# Substitutions in a nanobody directed at the PanD regulatory factor

A phenylalanine on a β-strand is the only aromatic residue in the site studied here, a patch of strands, loops and helices on the PanD regulatory factor of Escherichia coli. The binder is a nanobody (VHH), and each round makes a substitution in the running best. All structures and binding outcomes are computed predictions, based on a model's assessment of the interface rather than on measurement.

Target sequence: MKLTIIRLEKFSDQDRIDLQKIWPEYSPSSLQVDDNHRIYAARFNERLLAAVRVTLSGTEGALDSLRVREVTRRRGVGQYLLEEVLRNNPGVSCWWMADAGVEDRGVMTAFMQALGFTAQQGGWEKC

Starting nanobody: QVQLVESGGGLVQPGGSLRLSCAASGRGLSDYDINWVRQPPGKGLEWVSGIDSDFGLETYADSVEGRFTIIRDNDKKMVYLQMTSLKTEDTAVYYCAKGEGGLGTSGLDYEGQGTQVTVSS

Co-folded model of the target and the binder:
């Protein structure tokens, strides 16, 4: 199976290991997962290489904690992940990603603009 | 179609390093995902690492992550496995295989006879 974007509703043992490497600051058991709090991940060779959290509120979507594992340094994975998240949530008319925790705002801005987001004070928006 | 031949194995002490080579012949190495798998003595095949055909997207088994590096050089028609911090449990015959993102080892196409790596004090 090639690189795929999946919504994680339940975590396998391997998923827990990989999520801990993606997000060392979170315990996988503490992550909220329901219809309005979603986790999307990029999977290749049965391994999770990137993940992002999605919070849905009405027609608005918030993205946070976008992370690509250090061993996989290709921006194409992150772009594909977000493209699929947007495509799989067509009821969202306005997306927001806050810049809190972003190490390099300039690099992130170029990345988000390629996805059709506009830089705003405090983050990036696509409406 | 590409054909693959492994080399570079040998006897090494624990903590040592080796670089395995996977030489490609024929055309189209750049079109294939390439994976390393290994067969420890008396055991079945286990997947070690893979690299995708387009962007060099690397994946590793947990047991080797941080110690092994997979490298693709399409110009030289080579794929390498750079192994460091070797352990006795890394003793195995190593194969490179073409295959697209398969689960475990069942979707991989093995063509070579492999190269023996022995880690022993």
């Amino acid at each position: 199976m090639k690189l795929t974007i999946i919504r994680l509703e339940k975590f396998s043992d391997q998923d827990r290991i990989d999520l801990q490497k993606i997000w060392p600051e979170y315990s996988p058991s503490s992550l909220q997962v329901d219809d309005n709090h979603r986790i999307y991940a990029a999977r290749f060779n049965e391994r999770l290489l990137a993940a992002v959290r999605v919070t849905l509120s009405g027609t608005e979507g918030a993205l946070d904690s976008l992370r690509v594992r250090e061993v996989t340094r290709r921006r194409g994975v992150g772009q594909y992940l977000l493209e699929e998240v947007l495509r799989n949530n067509p009821g969202v008319s306005c997306w927001w990603m806050a810049d809190a925790g972003v190490e390099d705002r300039g690099v992130m801005t170029a990345f988000m603009q390629a996805l059709g987001f506009t830089a705003q004070q405090g983050g990036w928006e696509k409406c | 179609q590409v054909q693959l031949v492994e080399s570079g194995g040998g006897l090494v002490q624990p903590g040592g390093s080796l670089r395995l080579s996977c030489a490609a012949s024929g055309r189209g190495l750049s079109d294939y995902d390439i994976n390393w798998v290994r067969q420890p003595p008396g055991k079945g095949l286990e997947w070690v690492s893979g690299i995708d055909s387009d962007f060099g997207l690397e994946t590793y088994a947990d047991s080797v992550e941080g110690r092994f590096t997979i490298i693709r050089d399409n110009d030289k028609k080579m794929v390498y496995l750079q192994m460091t911090s070797l352990k006795t449990e890394d003793t195995a015959v190593y194969y490179c295989a073409k295959g697209e993102g398969g689960l475990g080892t069942s979707g991989l196409d093995y063509e070579g006879q492999g190269t023996q790596v022995t880690v022993s004090s």

Numbering is sequential along each chain and follows no antibody scheme. The starting nanobody cannot be placed on the target with confidence.

## Round 1: L103D

L103D, in the nanobody's third complementarity-determining region (CDR3), has a positive predicted effect and is carried forward. The leucine design has no reliable placement, whereas the aspartate forms a salt bridge with target R47. This pairing appears to outweigh the like charge of nearby target E46.

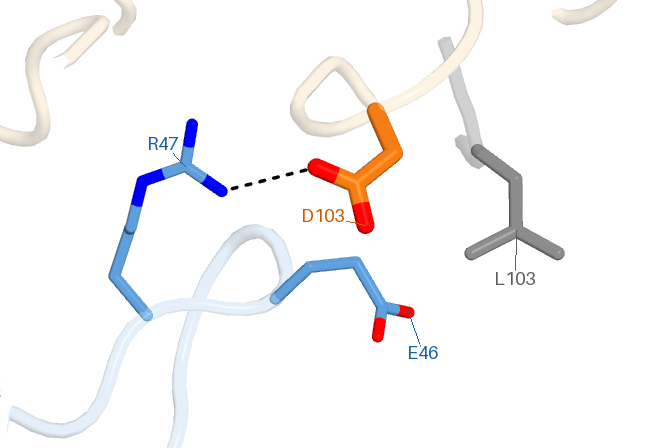
L103D beside target E46 and R47, with the old binder laid onto the new pose, the old side chain gray, the new one orange and target residues blue. Only one of the repeated predictions is pictured each time, with dashes for its possible hydrogen bonds; the description keeps to bonds found in a majority of the models.

## Round 2: F55M

F55M, in CDR2, leaves predicted binding about the same. The phenylalanine rests on target L3, and the flexible methionine also reaches R75, G76 and V77. Gains elsewhere come with losses, including the salt bridge from binder D33 to target K2, and the two may cancel. The running best keeps F55.

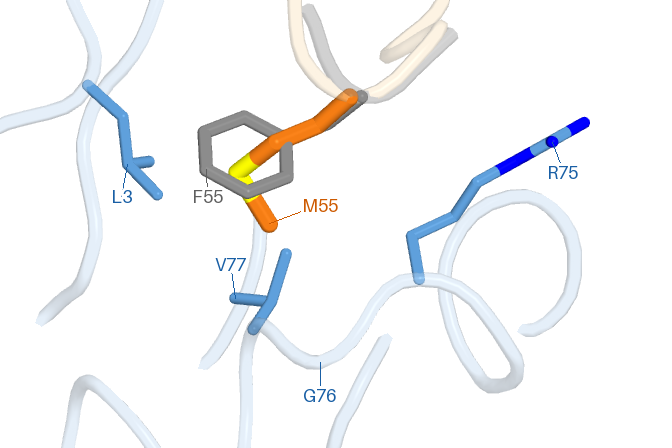
F55M with target L3, R75, G76 and V77.

## Round 3: E100D

With E100D in CDR3, predicted binding is far weaker. The glutamate only grazes target M1, K2 and N45, yet shortening it while keeping its charge leaves the nanobody's placement uncertain. Such light contacts do not explain the loss.

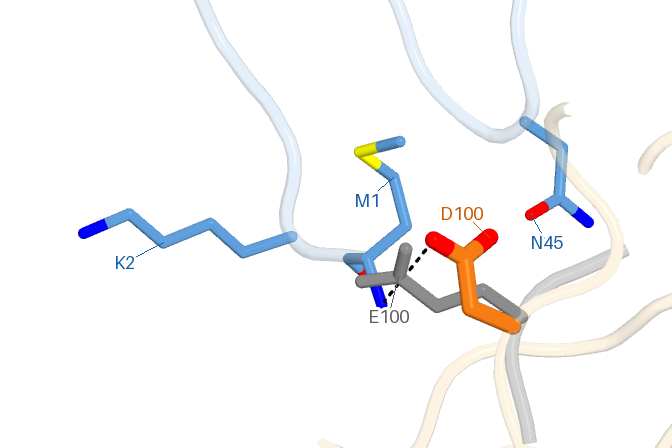
E100D with target M1, K2 and N45.

## Round 4: D103Q

The predicted effect of D103Q is negative. A neutral amide removes the like charge beside target E46 but cannot form the salt bridge to R47, and no dependable binding mode emerges. The attraction to the arginine seems the more important of the two.

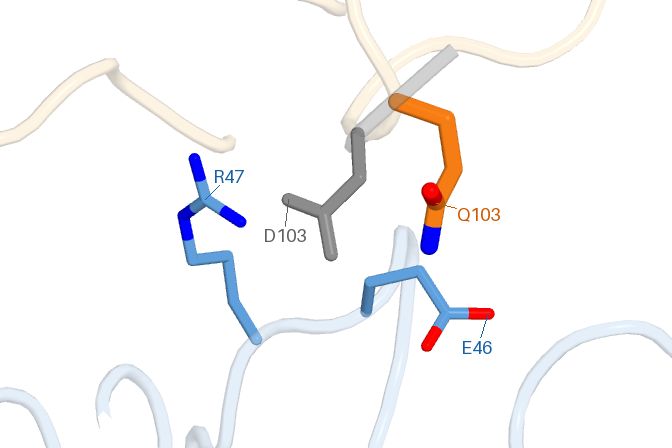
D103Q with target E46 and R47.

## Round 5: T59M

T59M, on the strand leaving CDR2, makes predicted binding much weaker. The threonine sits against target F44, N45 and R47 and hydrogen-bonds to N45. Methionine is longer and has no hydroxyl, which may be why the complex can no longer be modelled with confidence.

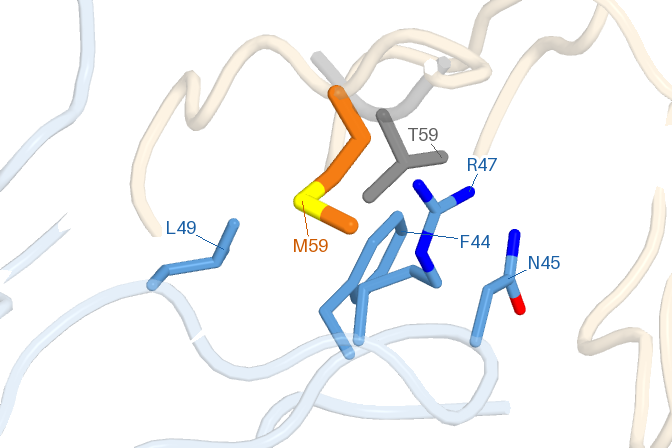
T59M with target F44, N45, R47 and L49.

## Round 6: E58Q

Predicted binding is weaker after E58Q, in CDR2. Both side chains brush target L49 and V71, and the glutamine also brushes T72. Elsewhere, binder E100 gains a salt bridge to target K2, but binder D62 and E65 lose contacts with the target helix bearing Q14, I17 and K21. The cost may lie in that loosening or in removing an acid near a basic surface.

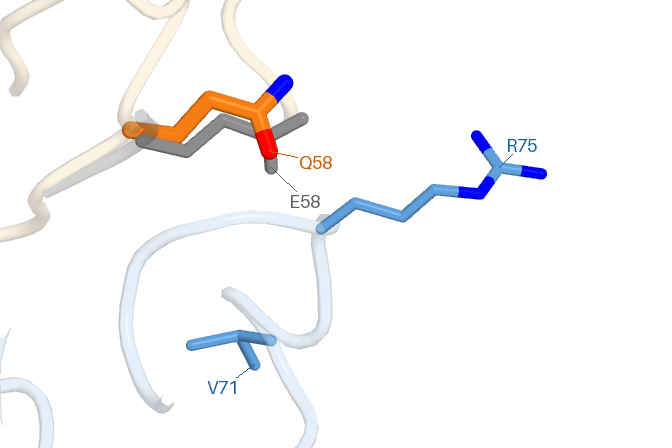
E58Q with target V71 and R75.

## Round 7: G50Y

G50Y, at the base of CDR2, has a large negative predicted effect. The glycine lies just within reach of target N45, while the tyrosine variant finds no convincing placement. There is probably too little room for a ring.

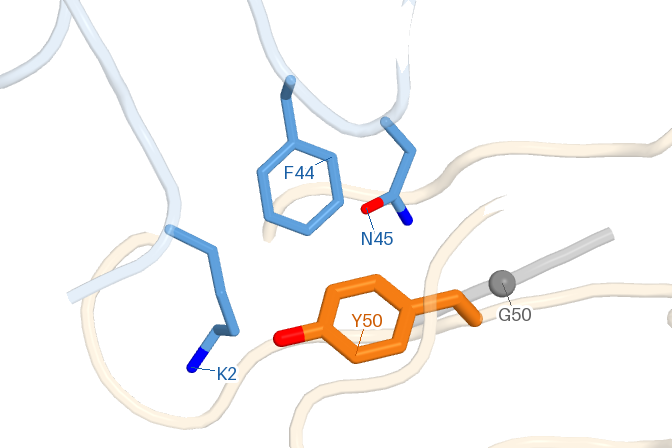
G50Y with target K2, F44 and N45.

## Round 8: T59Q

T59Q gives far weaker predicted binding. The threonine's fit against target F44, N45 and R47 gives way to an uncertain arrangement. Glutamine can also form hydrogen bonds, so polarity alone appears insufficient here.

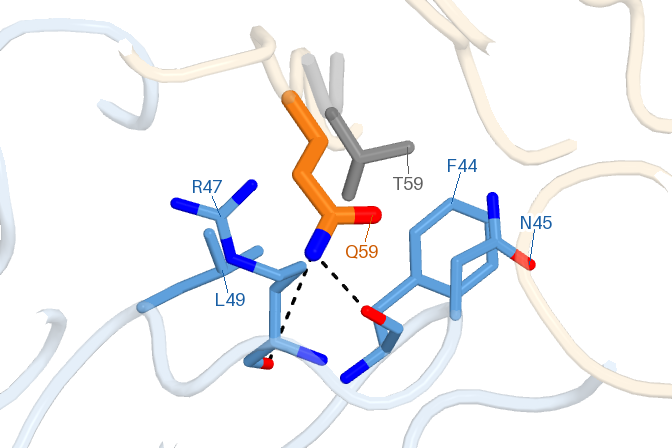
T59Q with target F44, N45, R47 and L49.

## Round 9: D33E

For D33E, in CDR1, the predicted effect is negative. The aspartate lies against target K2 and forms a salt bridge with it, but the glutamate variant is not reliably positioned. Since the charge is unchanged, side-chain length probably matters.

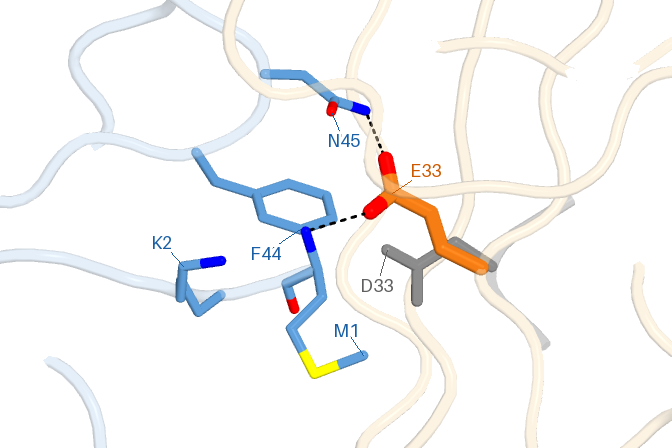
D33E with target M1, K2, F44 and N45.

## Round 10: T59L

Predicted binding is much weaker with T59L. Leucine offers hydrophobic bulk but cannot replace the threonine's hydrogen bond to target N45, and the resulting pose is doubtful. Together with methionine and glutamine, it suggests that larger side chains fit poorly against target F44, N45 and R47.

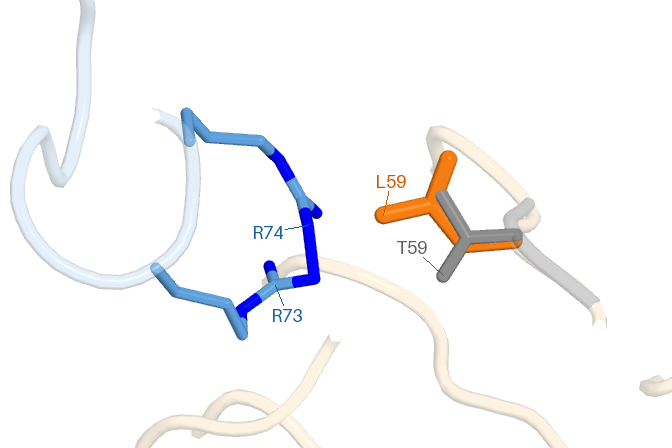
T59L with target R73 and R74, the old binder laid onto the new pose.

## Round 11: E100T

E100T has a negative predicted effect. The glutamate's glancing contacts with target M1, K2 and N45 give way to an ill-defined complex. Threonine lacks both its reach and its charge, but the contacts do not show which is missed.

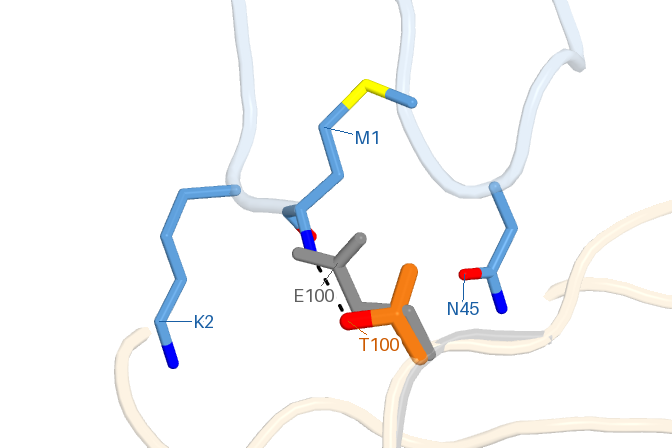
E100T with target M1, K2 and N45.

## Round 12: G56N

The predicted effect of G56N, in CDR2, is roughly neutral. A faint contact with target R75 becomes a backbone hydrogen bond, and some packing is added elsewhere. Binder D33, however, loses its salt bridge to target K2, and binder D62 leaves target I17, perhaps offsetting the gains. The running best retains the glycine.

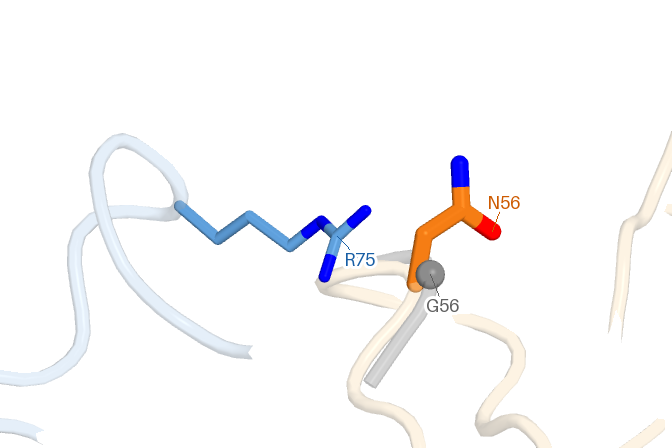
G56N with target R75.

## Round 13: G101H

G101H, in CDR3, leaves predicted binding far weaker. The glycine's backbone hydrogen-bonds to target N45, whereas the histidine variant has no trustworthy placement. That close approach may require the small size or backbone freedom of glycine.

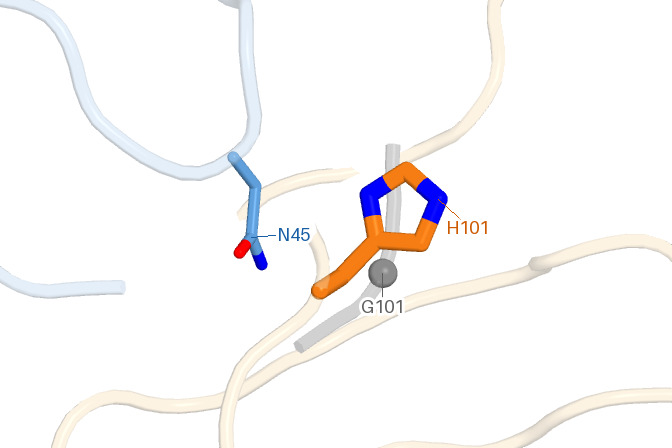
G101H with target N45.

## Round 14: E100N

With E100N, predicted binding is weaker. The glutamate skims target M1, K2 and N45, and with asparagine the binding mode becomes unclear. Aspartate, threonine and asparagine are all shorter than glutamate, so reach is a possible common cause. The running best still carries only L103D.

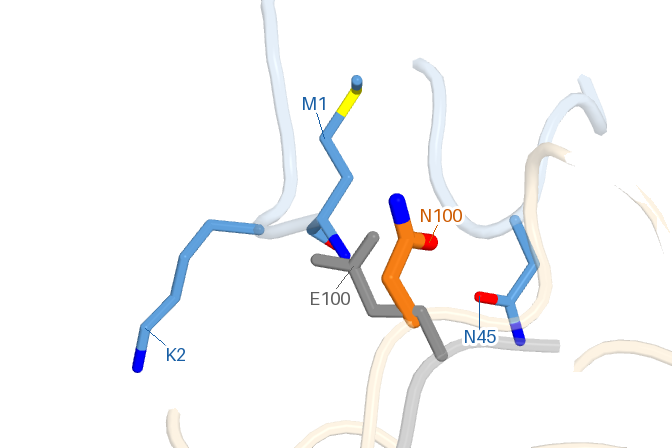
E100N with target M1, K2 and N45.

## Round 15: D52S

D52S, in CDR2, makes predicted binding stronger and joins the running best. Both residues lie against target F44, but a small neutral serine is plausibly easier to bury beside an aromatic ring than a carboxylate. Binder D33 now also meets target F44, and binder F55 reaches target G76.

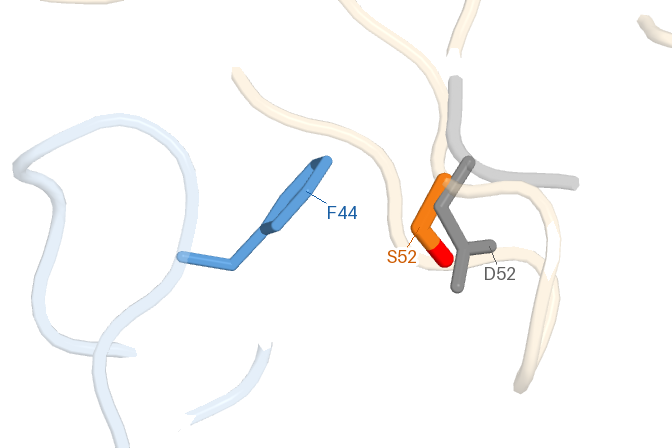
D52S with target F44.

## Round 16: F55M

F55M, now made alongside S52, has a positive predicted effect and is kept. The phenylalanine covers target L3, R75 and G76, while the methionine covers L3, G76 and V77, taking over the valine from binder L57. A flexible hydrophobic chain may suit this aliphatic patch. The same substitution is neutral in round 2, so its value appears to depend on position 52.

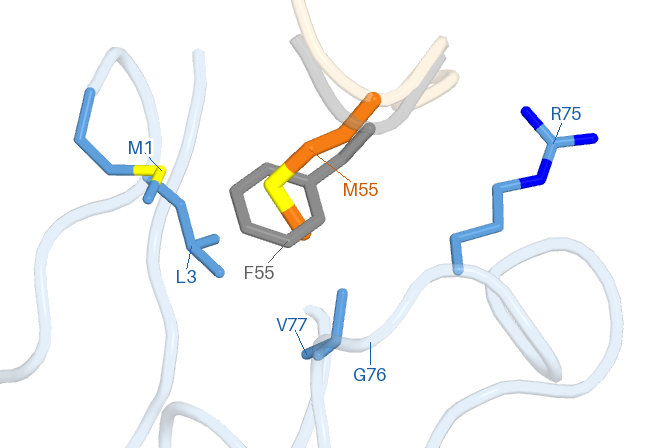
F55M with target M1, L3, R75, G76 and V77.

## Round 17: S52V

The predicted effect of S52V is large and negative. Serine contacts target K2 and F44, but valine retains only F44, and the nanobody shifts. Binder M55 moves from target V77 to Y80, and binder W47 from target R47 to F44. The branched, nonpolar side chain may be too bulky for the earlier fit.

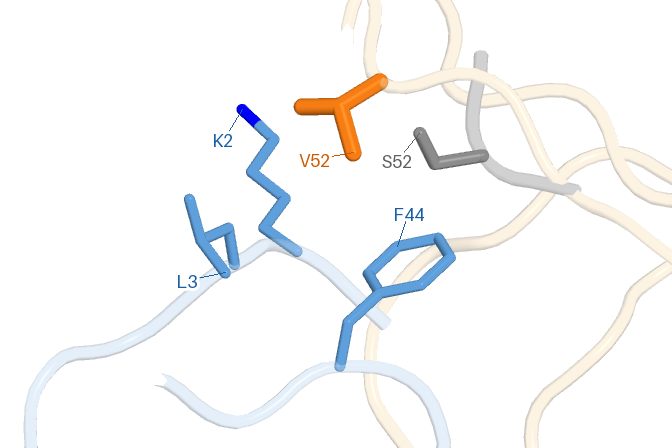
S52V with target K2, L3 and F44.

## Round 18: D103I

D103I results in weaker predicted binding. Isoleucine settles against target Q14 and E46 but gives up the salt bridge to R47. Binder D62 pairs with that arginine instead, while binder G56 loses its backbone hydrogen bond to target R75. As with leucine and glutamine, the missing charge at position 103 is a likely cause.

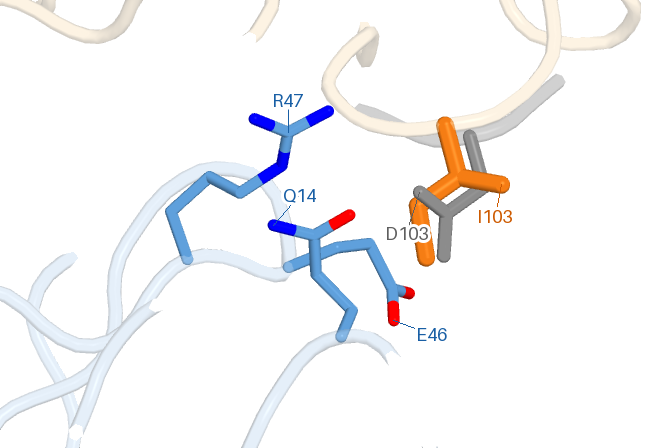
D103I with target Q14, E46 and R47.

## The design carrying D52S, F55M and L103D

The best design overall comes from round 16. Its predicted binding is far stronger than that of the starting nanobody, although confidence in the modelled interface is only moderate.

Final nanobody: QVQLVESGGGLVQPGGSLRLSCAASGRGLSDYDINWVRQPPGKGLEWVSGISSDMGLETYADSVEGRFTIIRDNDKKMVYLQMTSLKTEDTAVYYCAKGEGGDGTSGLDYEGQGTQVTVSS

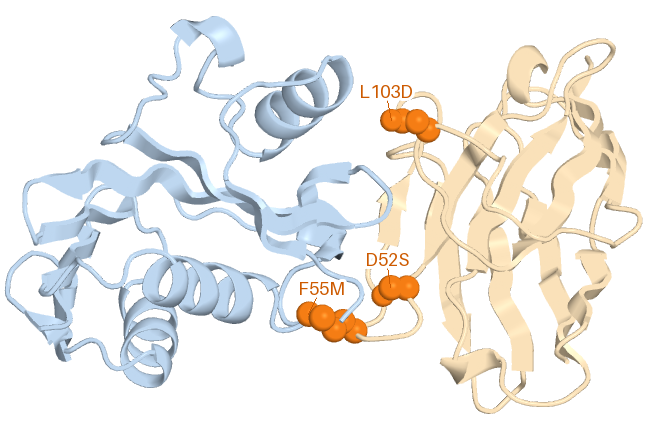
The whole final complex, with the target pale blue, the binder pale orange and the side chains changed by D52S, F55M and L103D as orange spheres.

## What the predictions favor

The predictions favor compact residues around target F44, N45 and R47. Binder T59 touches each of them, S52 sits against the phenylalanine, and N35, T59 and the G101 backbone hydrogen-bond to the asparagine. Binder W47 and the Y60 backbone also engage target R47. Hydrophobic side chains suit the adjoining surface, where binder M55 covers target L3, G76 and V77, and binder L57 meets target L3, F44 and L49.

Acidic residues are favored opposite the target's basic ones, most clearly binder D103 at target R47 and binder D33 at target K2. In the final model, binder E58 also pairs with target R75, binder D62 with target K21, and binder E65 with target K21 and R69, though positions 62 and 65 are untested.

On the nanobody, the predictions argue against neutralizing D103 or E58, lengthening D33 or shortening E100. They also strongly disfavor added bulk near target F44 and N45, preferring glycine at binder positions 50 and 101, serine at 52 and threonine at 59.